Biochemist: A histidine sits on a strand of our target, an RNA 2',3'-cyclic phosphodiesterase from a Candidatus Woesearchaeota archaeon, in a site rich in phenylalanine and arginine. We start from a 93-residue minibinder.

Target: MPEKQRCFIALDLPKEMISELKKIQEELRKQNLFIGKFTEENNIHLTLKFLGSIQNDTVTKVKDRLKGIKLNSFEADIDELGIFSEEFIRIIWVKLNGNEVFELQKQIDDKLIDFFPKEERFMSHITIARVKNIKDKQPLFDALKKIKMNIKGQIKSFSLIRSVLVPSGPIYEVIKRYEL

Starting binder: QIRIDSWELRAMAKDLLMDEGSDSYVDYDEETGLAFVALLVPADTSQSEIRSAFSDAMSSEGLSLSDFEIIYESYVKYSRDYYLVIVLLRRRR

Modelled complex:
């Protein structure tokens, strides 16, 4: 019987960018704005395409098709904190800018169109915290407006990743890294 | 009245399923009375079976579907293998 693997494709964030994101997480943590969990350093990532639980032969085909991606390394910047919905707050993210991240995501969609739909409204974001409970939303809204950042870094690769669930949460394992 | 963009719901659902490491995510916000369900179900699952699947997922978290009104429901075939199911519900008064 074929096995299934839970997979996604992610932009690899340079170490310096991750280090700056940890400072943003600490700034939020100090304000005690919500009950939840800040994303662990090893798990901070930008998802380019969600694949879900797919068969091993599909993983092999995806791995091979991603070899056809053509894009040079590029500079990106992070300048904004945000949330998806003011009514249902569960994720705090930062926005990553750069026309090349959208071009990369488009090429990935094109290479995988036989298996997965295109991302109709790709949102270039990096989750930095999960919110479980929040008593008063206004201090969070205030923090989102006040915290300023301009984090820059060179994007040099992206990866096909499998997620393996262990008792402490998911562990992300690189199946294949693709150099830009 | 809930003003949530369907694209925001889809982005959030994928992130939550991925961070959970699971085919199922169920959440209930007691303050707002909103419940959110995201599922990956097999592509050959019928509409009635999908309804049963999210009802069962809610029950496993102690929530009864009969206590809620469905406000938003999306069933999208997301691969050869599965549908992505997203349901937003409000607790009845």
């Amino acid at each position: 019987m074929p096995e299934k693997q839970r997979c996604f494709i992610a932009l690899d964030l340079p170490k310096e960018m991750i280090s700056e994101l940890k400072k943003i997480q600490e700034e939020l943590r100090k304000q005690n704005l919500f009950i939840g969990k800040f994303t662990e350093e090893n798990n901070i990532h930008l998802t380019l395409k969600f694949l879900g639980s797919i068969q091993n032969d599909t993983v092999t085909k995806v791995k091979d098709r991603l070899k056809g991606i053509k894009l040079n390394s590029f500079e990106a910047d992070i300048d904004e904190l945000g949330i998806f919905s003011e009514e249902f707050i569960r994720i705090i993210w930062v926005k990553l800018n750069g026309n090349e991240v959208f071009e990369l995501q488009k090429q990935i969609d094109d290479k995988l169109i036989d298996f997965f739909p295109k991302e109709e409204r790709f949102m270039s974001h990096i989750t930095i915290a999960r919110v479980k409970n929040i008593k008063d939303k206004q201090p969070l809204f205030d923090a989102l407006k006040k915290i300023k950042m301009n984090i820059k870094g060179q994007i040099k690769s992206f990866s096909l990743i499998r997620s393996v669930l262990v008792p402490s949460g998911p562990i992300y394992e690189v199946i294949k890294r693709y150099e830009l | 009245q809930i003003r949530i963009d369907s694209w925001e719901l889809r982005a959030m659902a994928k992130d939550l399923l991925m961070d959970e490491g699971s085919d199922s995510y169920v959440d209930y916000d007691e303050e707002t009375g909103l419940a959110f369900v995201a599922l990956l179900v097999p592509a050959d699952t019928s509409q009635s079976e999908i309804r049963s699947a999210f009802s069962d997922a809610m029950s496993s978290e102690g929530l009864s579907l009969s206590d809620f009104e469905i406000i938003y429901e999306s069933y999208v075939k997301y691969s050869r293998d599965y549908y992505l199911v997203i349901v937003l519900l409000r607790r009845r008064r």

Structural biologist: That histidine is target H125, which the binder's first helix reaches. Every structure and binding effect here is computed, and none is measured.

Biochemist: What does R3L+L34E+F36Y do to the binder?

Structural biologist: Computed binding stays about level, so we keep the starting design. Loop position 3 only grazes target E87 either way. On strand 2, Y36 preserves the aromatic contact with target F88, while E34 gives up leucine's contact with that ring, a loss this combination tolerates.

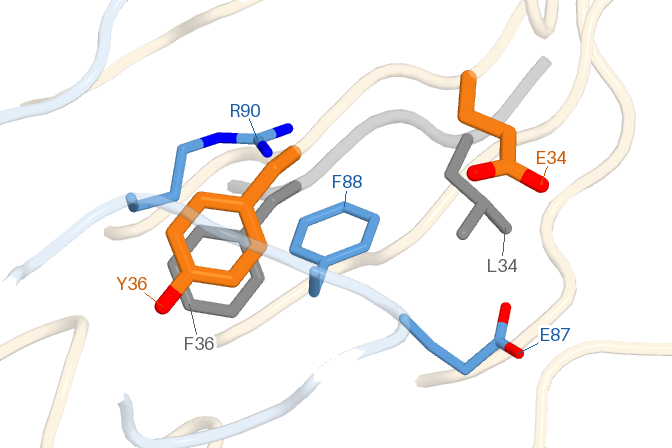
F36Y and L34E near target E87, F88 and R90, with old side chains gray, new ones orange and target residues blue. Each close-up shows one of several predicted models, with close polar atoms joined by dashes; a bond that most other predictions lack is treated as absent in the text.

Biochemist: And the loop mutations D23E+D81N?

Structural biologist: They are predicted to destabilize the complex severely. E23 trades aspartate's salt bridge with target R6 for a hydrogen bond to target S53, and N81 loses a faint contact around target I54. Keeping the charge at 23 does not keep the ion pair, so side-chain length may matter.

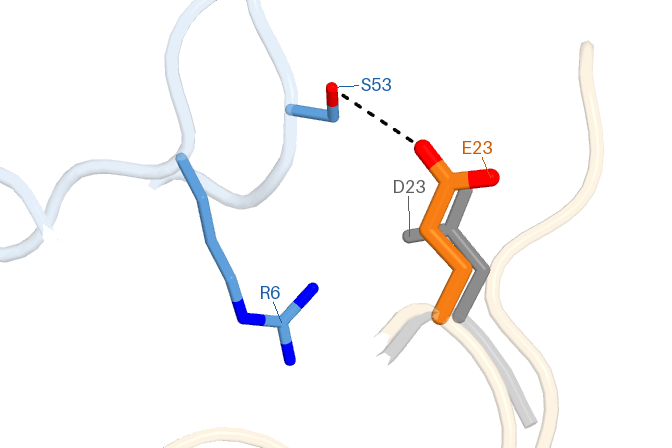
D23E with target R6 and S53.

Biochemist: How does Y25R+Y28V+F36Y fare on strands 1 and 2?

Structural biologist: It scores below the running best in predicted binding. Y25 brushes target R90 and R130, whereas R25 makes no lasting contact, perhaps through charge repulsion. V28 gains a backbone hydrogen bond to target R90 and Y36 stays against target F88, but binder E20 loses its salt bridge with target R130.

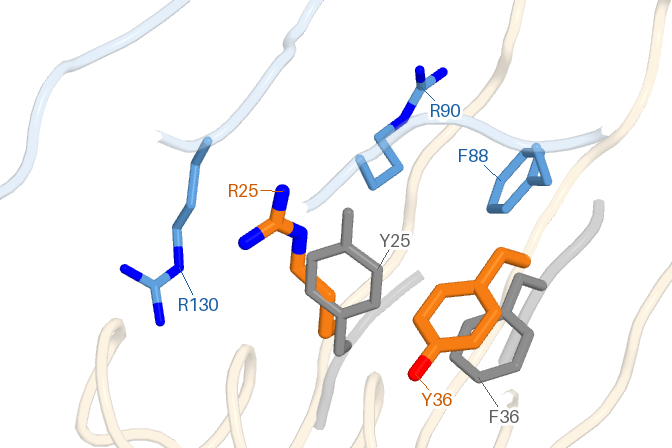
F36Y and Y25R with target F88, R90 and R130.

Biochemist: What about D23Y+D29W?

Structural biologist: Computed binding goes down sharply. W29, on strand 1, extends its contact from target F88 to R90, and Y23 hydrogen-bonds to target S53. A neutral ring cannot form aspartate's salt bridge with target R6, however, which plausibly contributes.

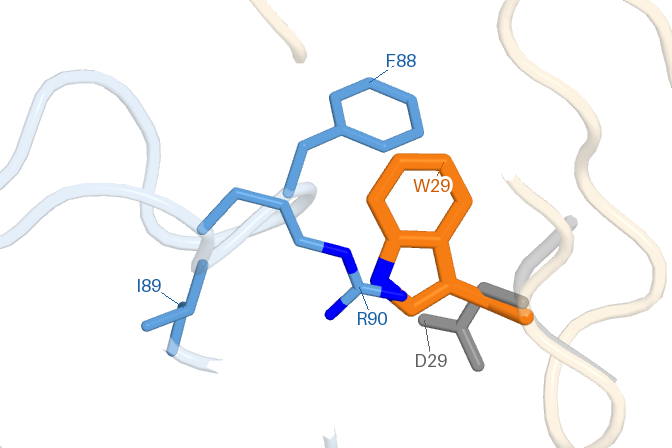
D29W with target F88, I89 and R90.

Biochemist: What happens with D27Q+L40V?

Structural biologist: We expect a weaker binder. On strand 1, Q27 swaps a salt bridge with target R90 for a hydrogen bond to the backbone of target V131. On strand 2, leucine rests against target F50 and G52, but the shorter valine hardly reaches F50. Either loss could be responsible.

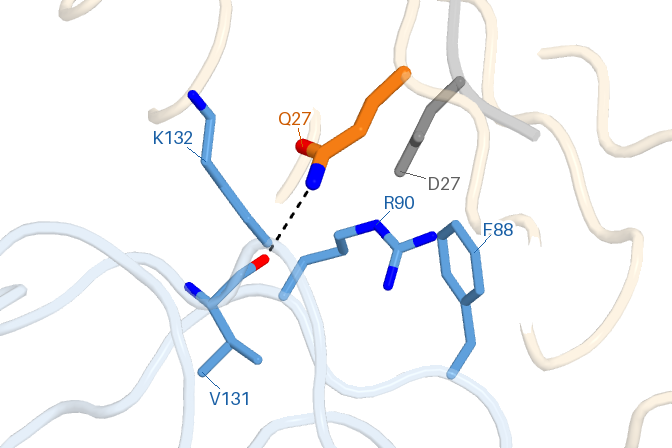
D27Q with target F88, R90, V131 and K132.

Biochemist: Suppose we add large rings, with A11F+L34W+R80W?

Structural biologist: Predicted binding is essentially unchanged, and none is kept. Helix residue F11 spreads from target F84 to neighbors including M123 and H125, while W34 still meets target F88. In its loop, W80 removes a positive charge near target K61 and lies against target F115, F116 and P117. Lost contacts, including binder E20's salt bridge with target R130, may offset these gains.

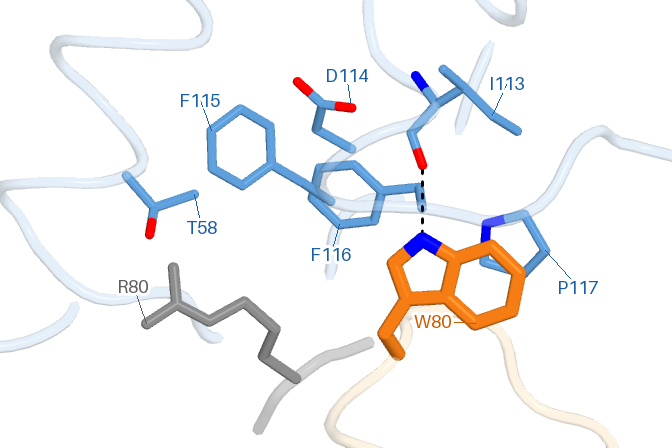
R80W with target T58, I113, D114, F115, F116 and P117.

Biochemist: And E8P+L16M, both in the first helix?

Structural biologist: Computed binding goes down. P8 sits closer against target F84 than glutamate does, while M16 keeps target I91 but exchanges target R130 for R90. Those contacts hardly explain the drop, though proline lacks an amide hydrogen and might strain the helix.

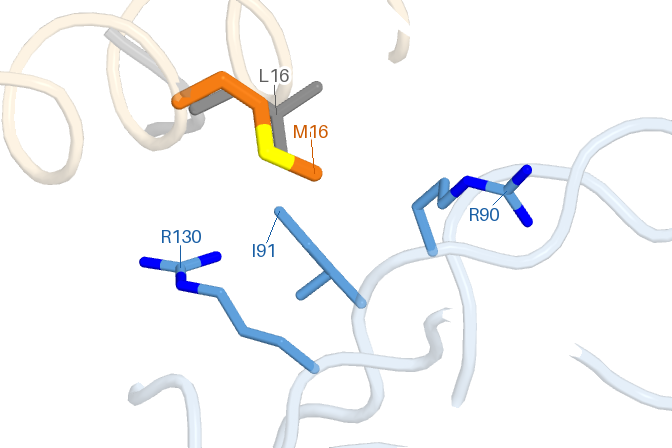
L16M with target R90, I91 and R130.

Biochemist: What does E20V+G21D do where that helix ends?

Structural biologist: The pair is predicted to destabilize the complex. V20 forfeits the salt bridge with target R130 and merely brushes target L165. D21 touches that leucine and replaces glycine's backbone hydrogen bond to target R6 with a salt bridge, apparently without compensating.

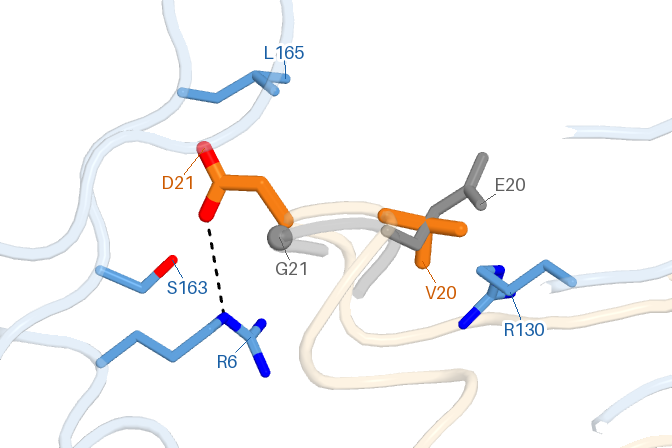
G21D and E20V with target R6, R130, S163 and L165.

Biochemist: How about D19E+I71L?

Structural biologist: Computed binding goes up, making this the running best. On the helix, D19 leans on target R130, whereas the longer E19 lightly touches target T39, T127, R130, P170 and Y172. Position 71, on strand 3, has no stable target contact with either residue. Binder D15 gains contact with target F84 and H125, so the benefit may be indirect, and neither mutation can be credited alone.

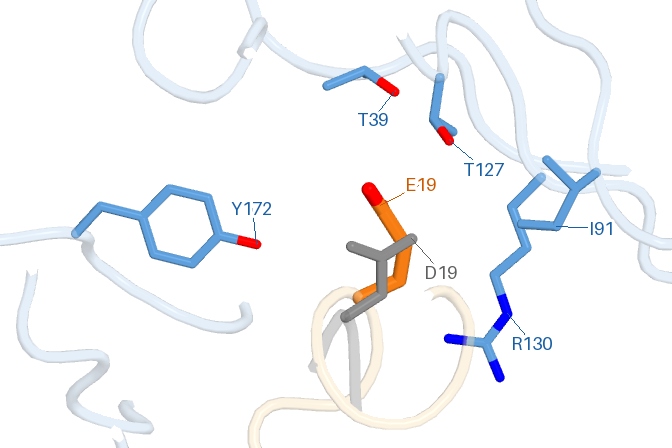
D19E with target T39, I91, T127, R130 and Y172.

Biochemist: Building on that, what of E8D+G21V+D81N?

Structural biologist: It is expected to be a weaker binder. Position 8 stays against target F84. V21 contacts target R6, S163, L165 and P170, but loses glycine's backbone hydrogen bond to R6. N81 drops aspartate's contacts with target I54 and Q55, including a hydrogen bond. The added hydrophobic contact seems not to repay these losses.

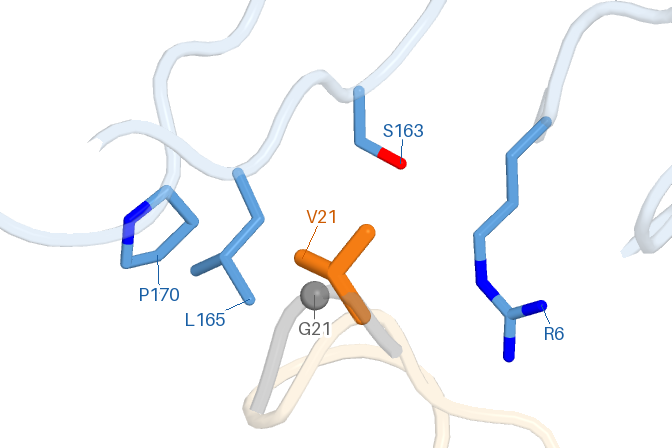
G21V with target R6, S163, L165 and P170.

Biochemist: And L16F+F36L+Y82I?

Structural biologist: Predicted binding scores below the running best. F16 adds target R130 to its contacts, and L36 still meets target F88. On strand 4, Y82 covers target F50 through S53 and hydrogen-bonds to the backbone of target L51. Isoleucine has neither the ring nor the hydroxyl and only skims that stretch, a plausible cost.

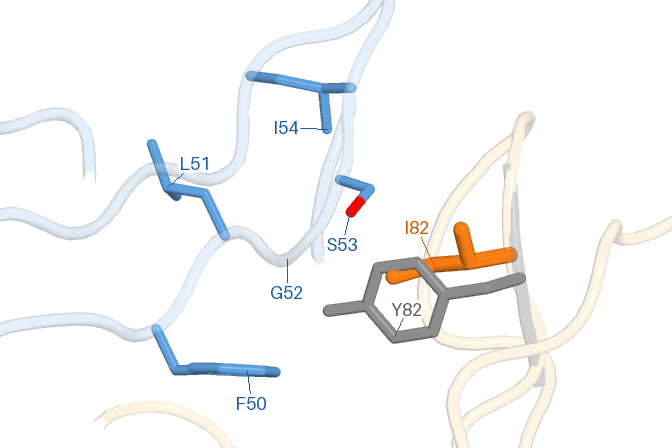
Y82I with target F50, L51, G52, S53 and I54.

Biochemist: What follows from G21I+Y82W?

Structural biologist: Computed binding goes down steeply. I21 lies against target S163, V164, L165 and P170, without the backbone bond to target R6. W82 hydrogen-bonds to the backbone of target S53 but loses tyrosine's packing and its bond to target L51. Every replacement of G21 so far accompanies a decline, so this loop may need glycine's backbone freedom.

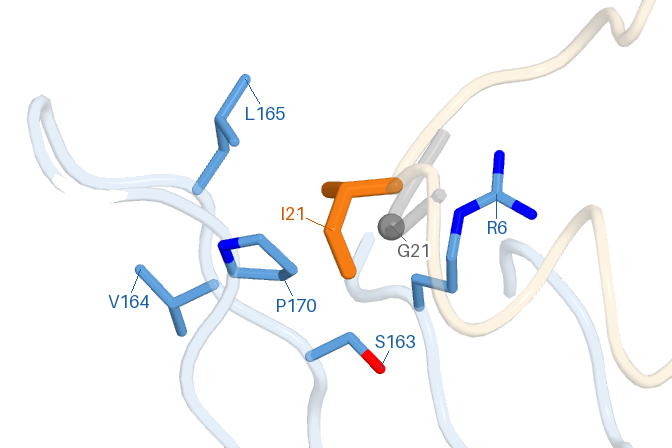
G21I with target R6, S163, V164, L165 and P170.

Biochemist: What about S22E+D23E in that same loop?

Structural biologist: They are predicted to destabilize the complex. S22 grazes target R6, while D23 forms a salt bridge with it and a hydrogen bond to target S53. Neither glutamate holds on to the target, again suggesting that placement matters as well as charge.

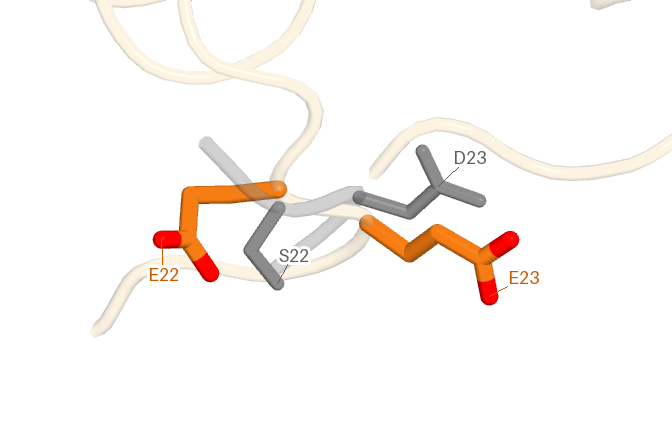
D23E and S22E, with the old binder laid onto the new pose and no target residue close enough to draw.

Biochemist: How does D15S+S22D+L34W compare?

Structural biologist: We expect a weaker binder. On the helix, D15 hydrogen-bonds to target H125 and T127, but the shorter, neutral serine keeps only the H125 bond, which may be the cost. D22 gains a backbone hydrogen bond to target R6 and touches target L165, while W34 stays against target F88.

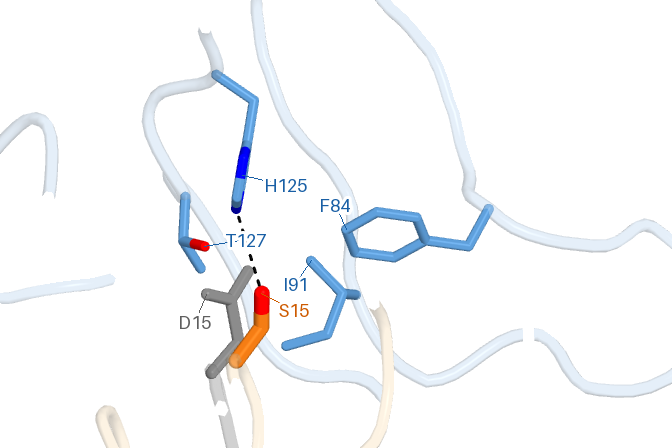
D15S with target F84, I91, H125 and T127.

Biochemist: And E8A+M18Q+Y78F?

Structural biologist: This trial is predicted to stabilize the complex and becomes the running best. A8 still meets target F84. Helix residue Q18 retains methionine's contacts with target F8, T47 and F50, and trades a backbone hydrogen bond to target Y172 for hydrogen bonds to target H45 and T47. An amide may suit this partly polar patch. On strand 3, F78 loses tyrosine's hydrogen bonds and its contact with target F116 and P117, lying against target F50, L51 and G52. No trial separates these mutations.

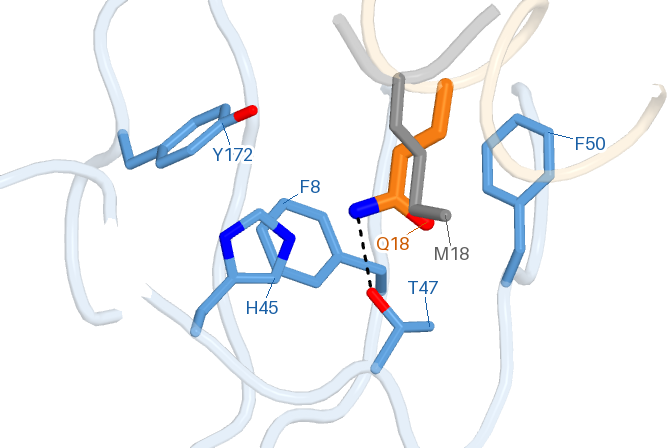
M18Q with target F8, H45, T47, F50 and Y172.

Biochemist: Which design is best overall?

Structural biologist: The one carrying E8A+M18Q+D19E+I71L+Y78F. Its computed binding scores far above the start, and its interface is modelled with confidence.

Final binder: QIRIDSWALRAMAKDLLQEEGSDSYVDYDEETGLAFVALLVPADTSQSEIRSAFSDAMSSEGLSLSDFEILYESYVKFSRDYYLVIVLLRRRR

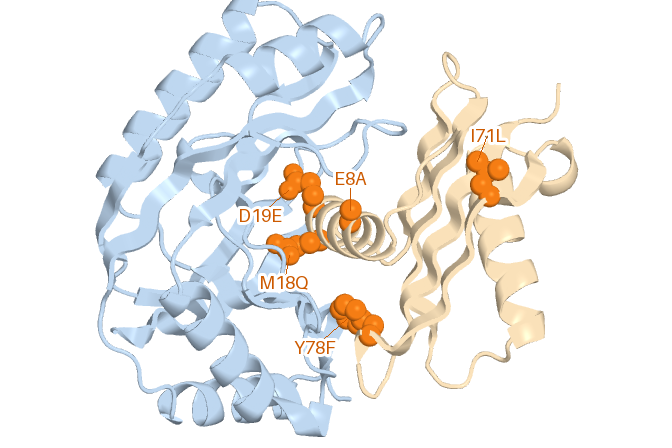
The whole final complex, with the target pale blue, the binder pale orange and side chains that differ from the start as orange spheres.

Biochemist: So what does this target want from a binder?

Structural biologist: The predictions favor a helix with well-placed polar groups. Binder D15 hydrogen-bonds to target H125 and T127, and Q18 to target H45 and T47. D15 and E19 both pair with target R130, while the short acids D23 and D27 pair with target R6 and R90.

Around these, they favor hydrophobic side chains: binder A8, A11 and M12 at target F84, L16 at target I91, F36 at target F88, and L40 and F78 at target F50. Tyrosine is preferred at binder position 82, where it finally hydrogen-bonds to target K4.

With the caveat that mutations always come in groups, the predictions argue against replacing binder G21, D23 or Y82, neutralizing D15 or D27, or expecting large rings to help simply by touching more of the target.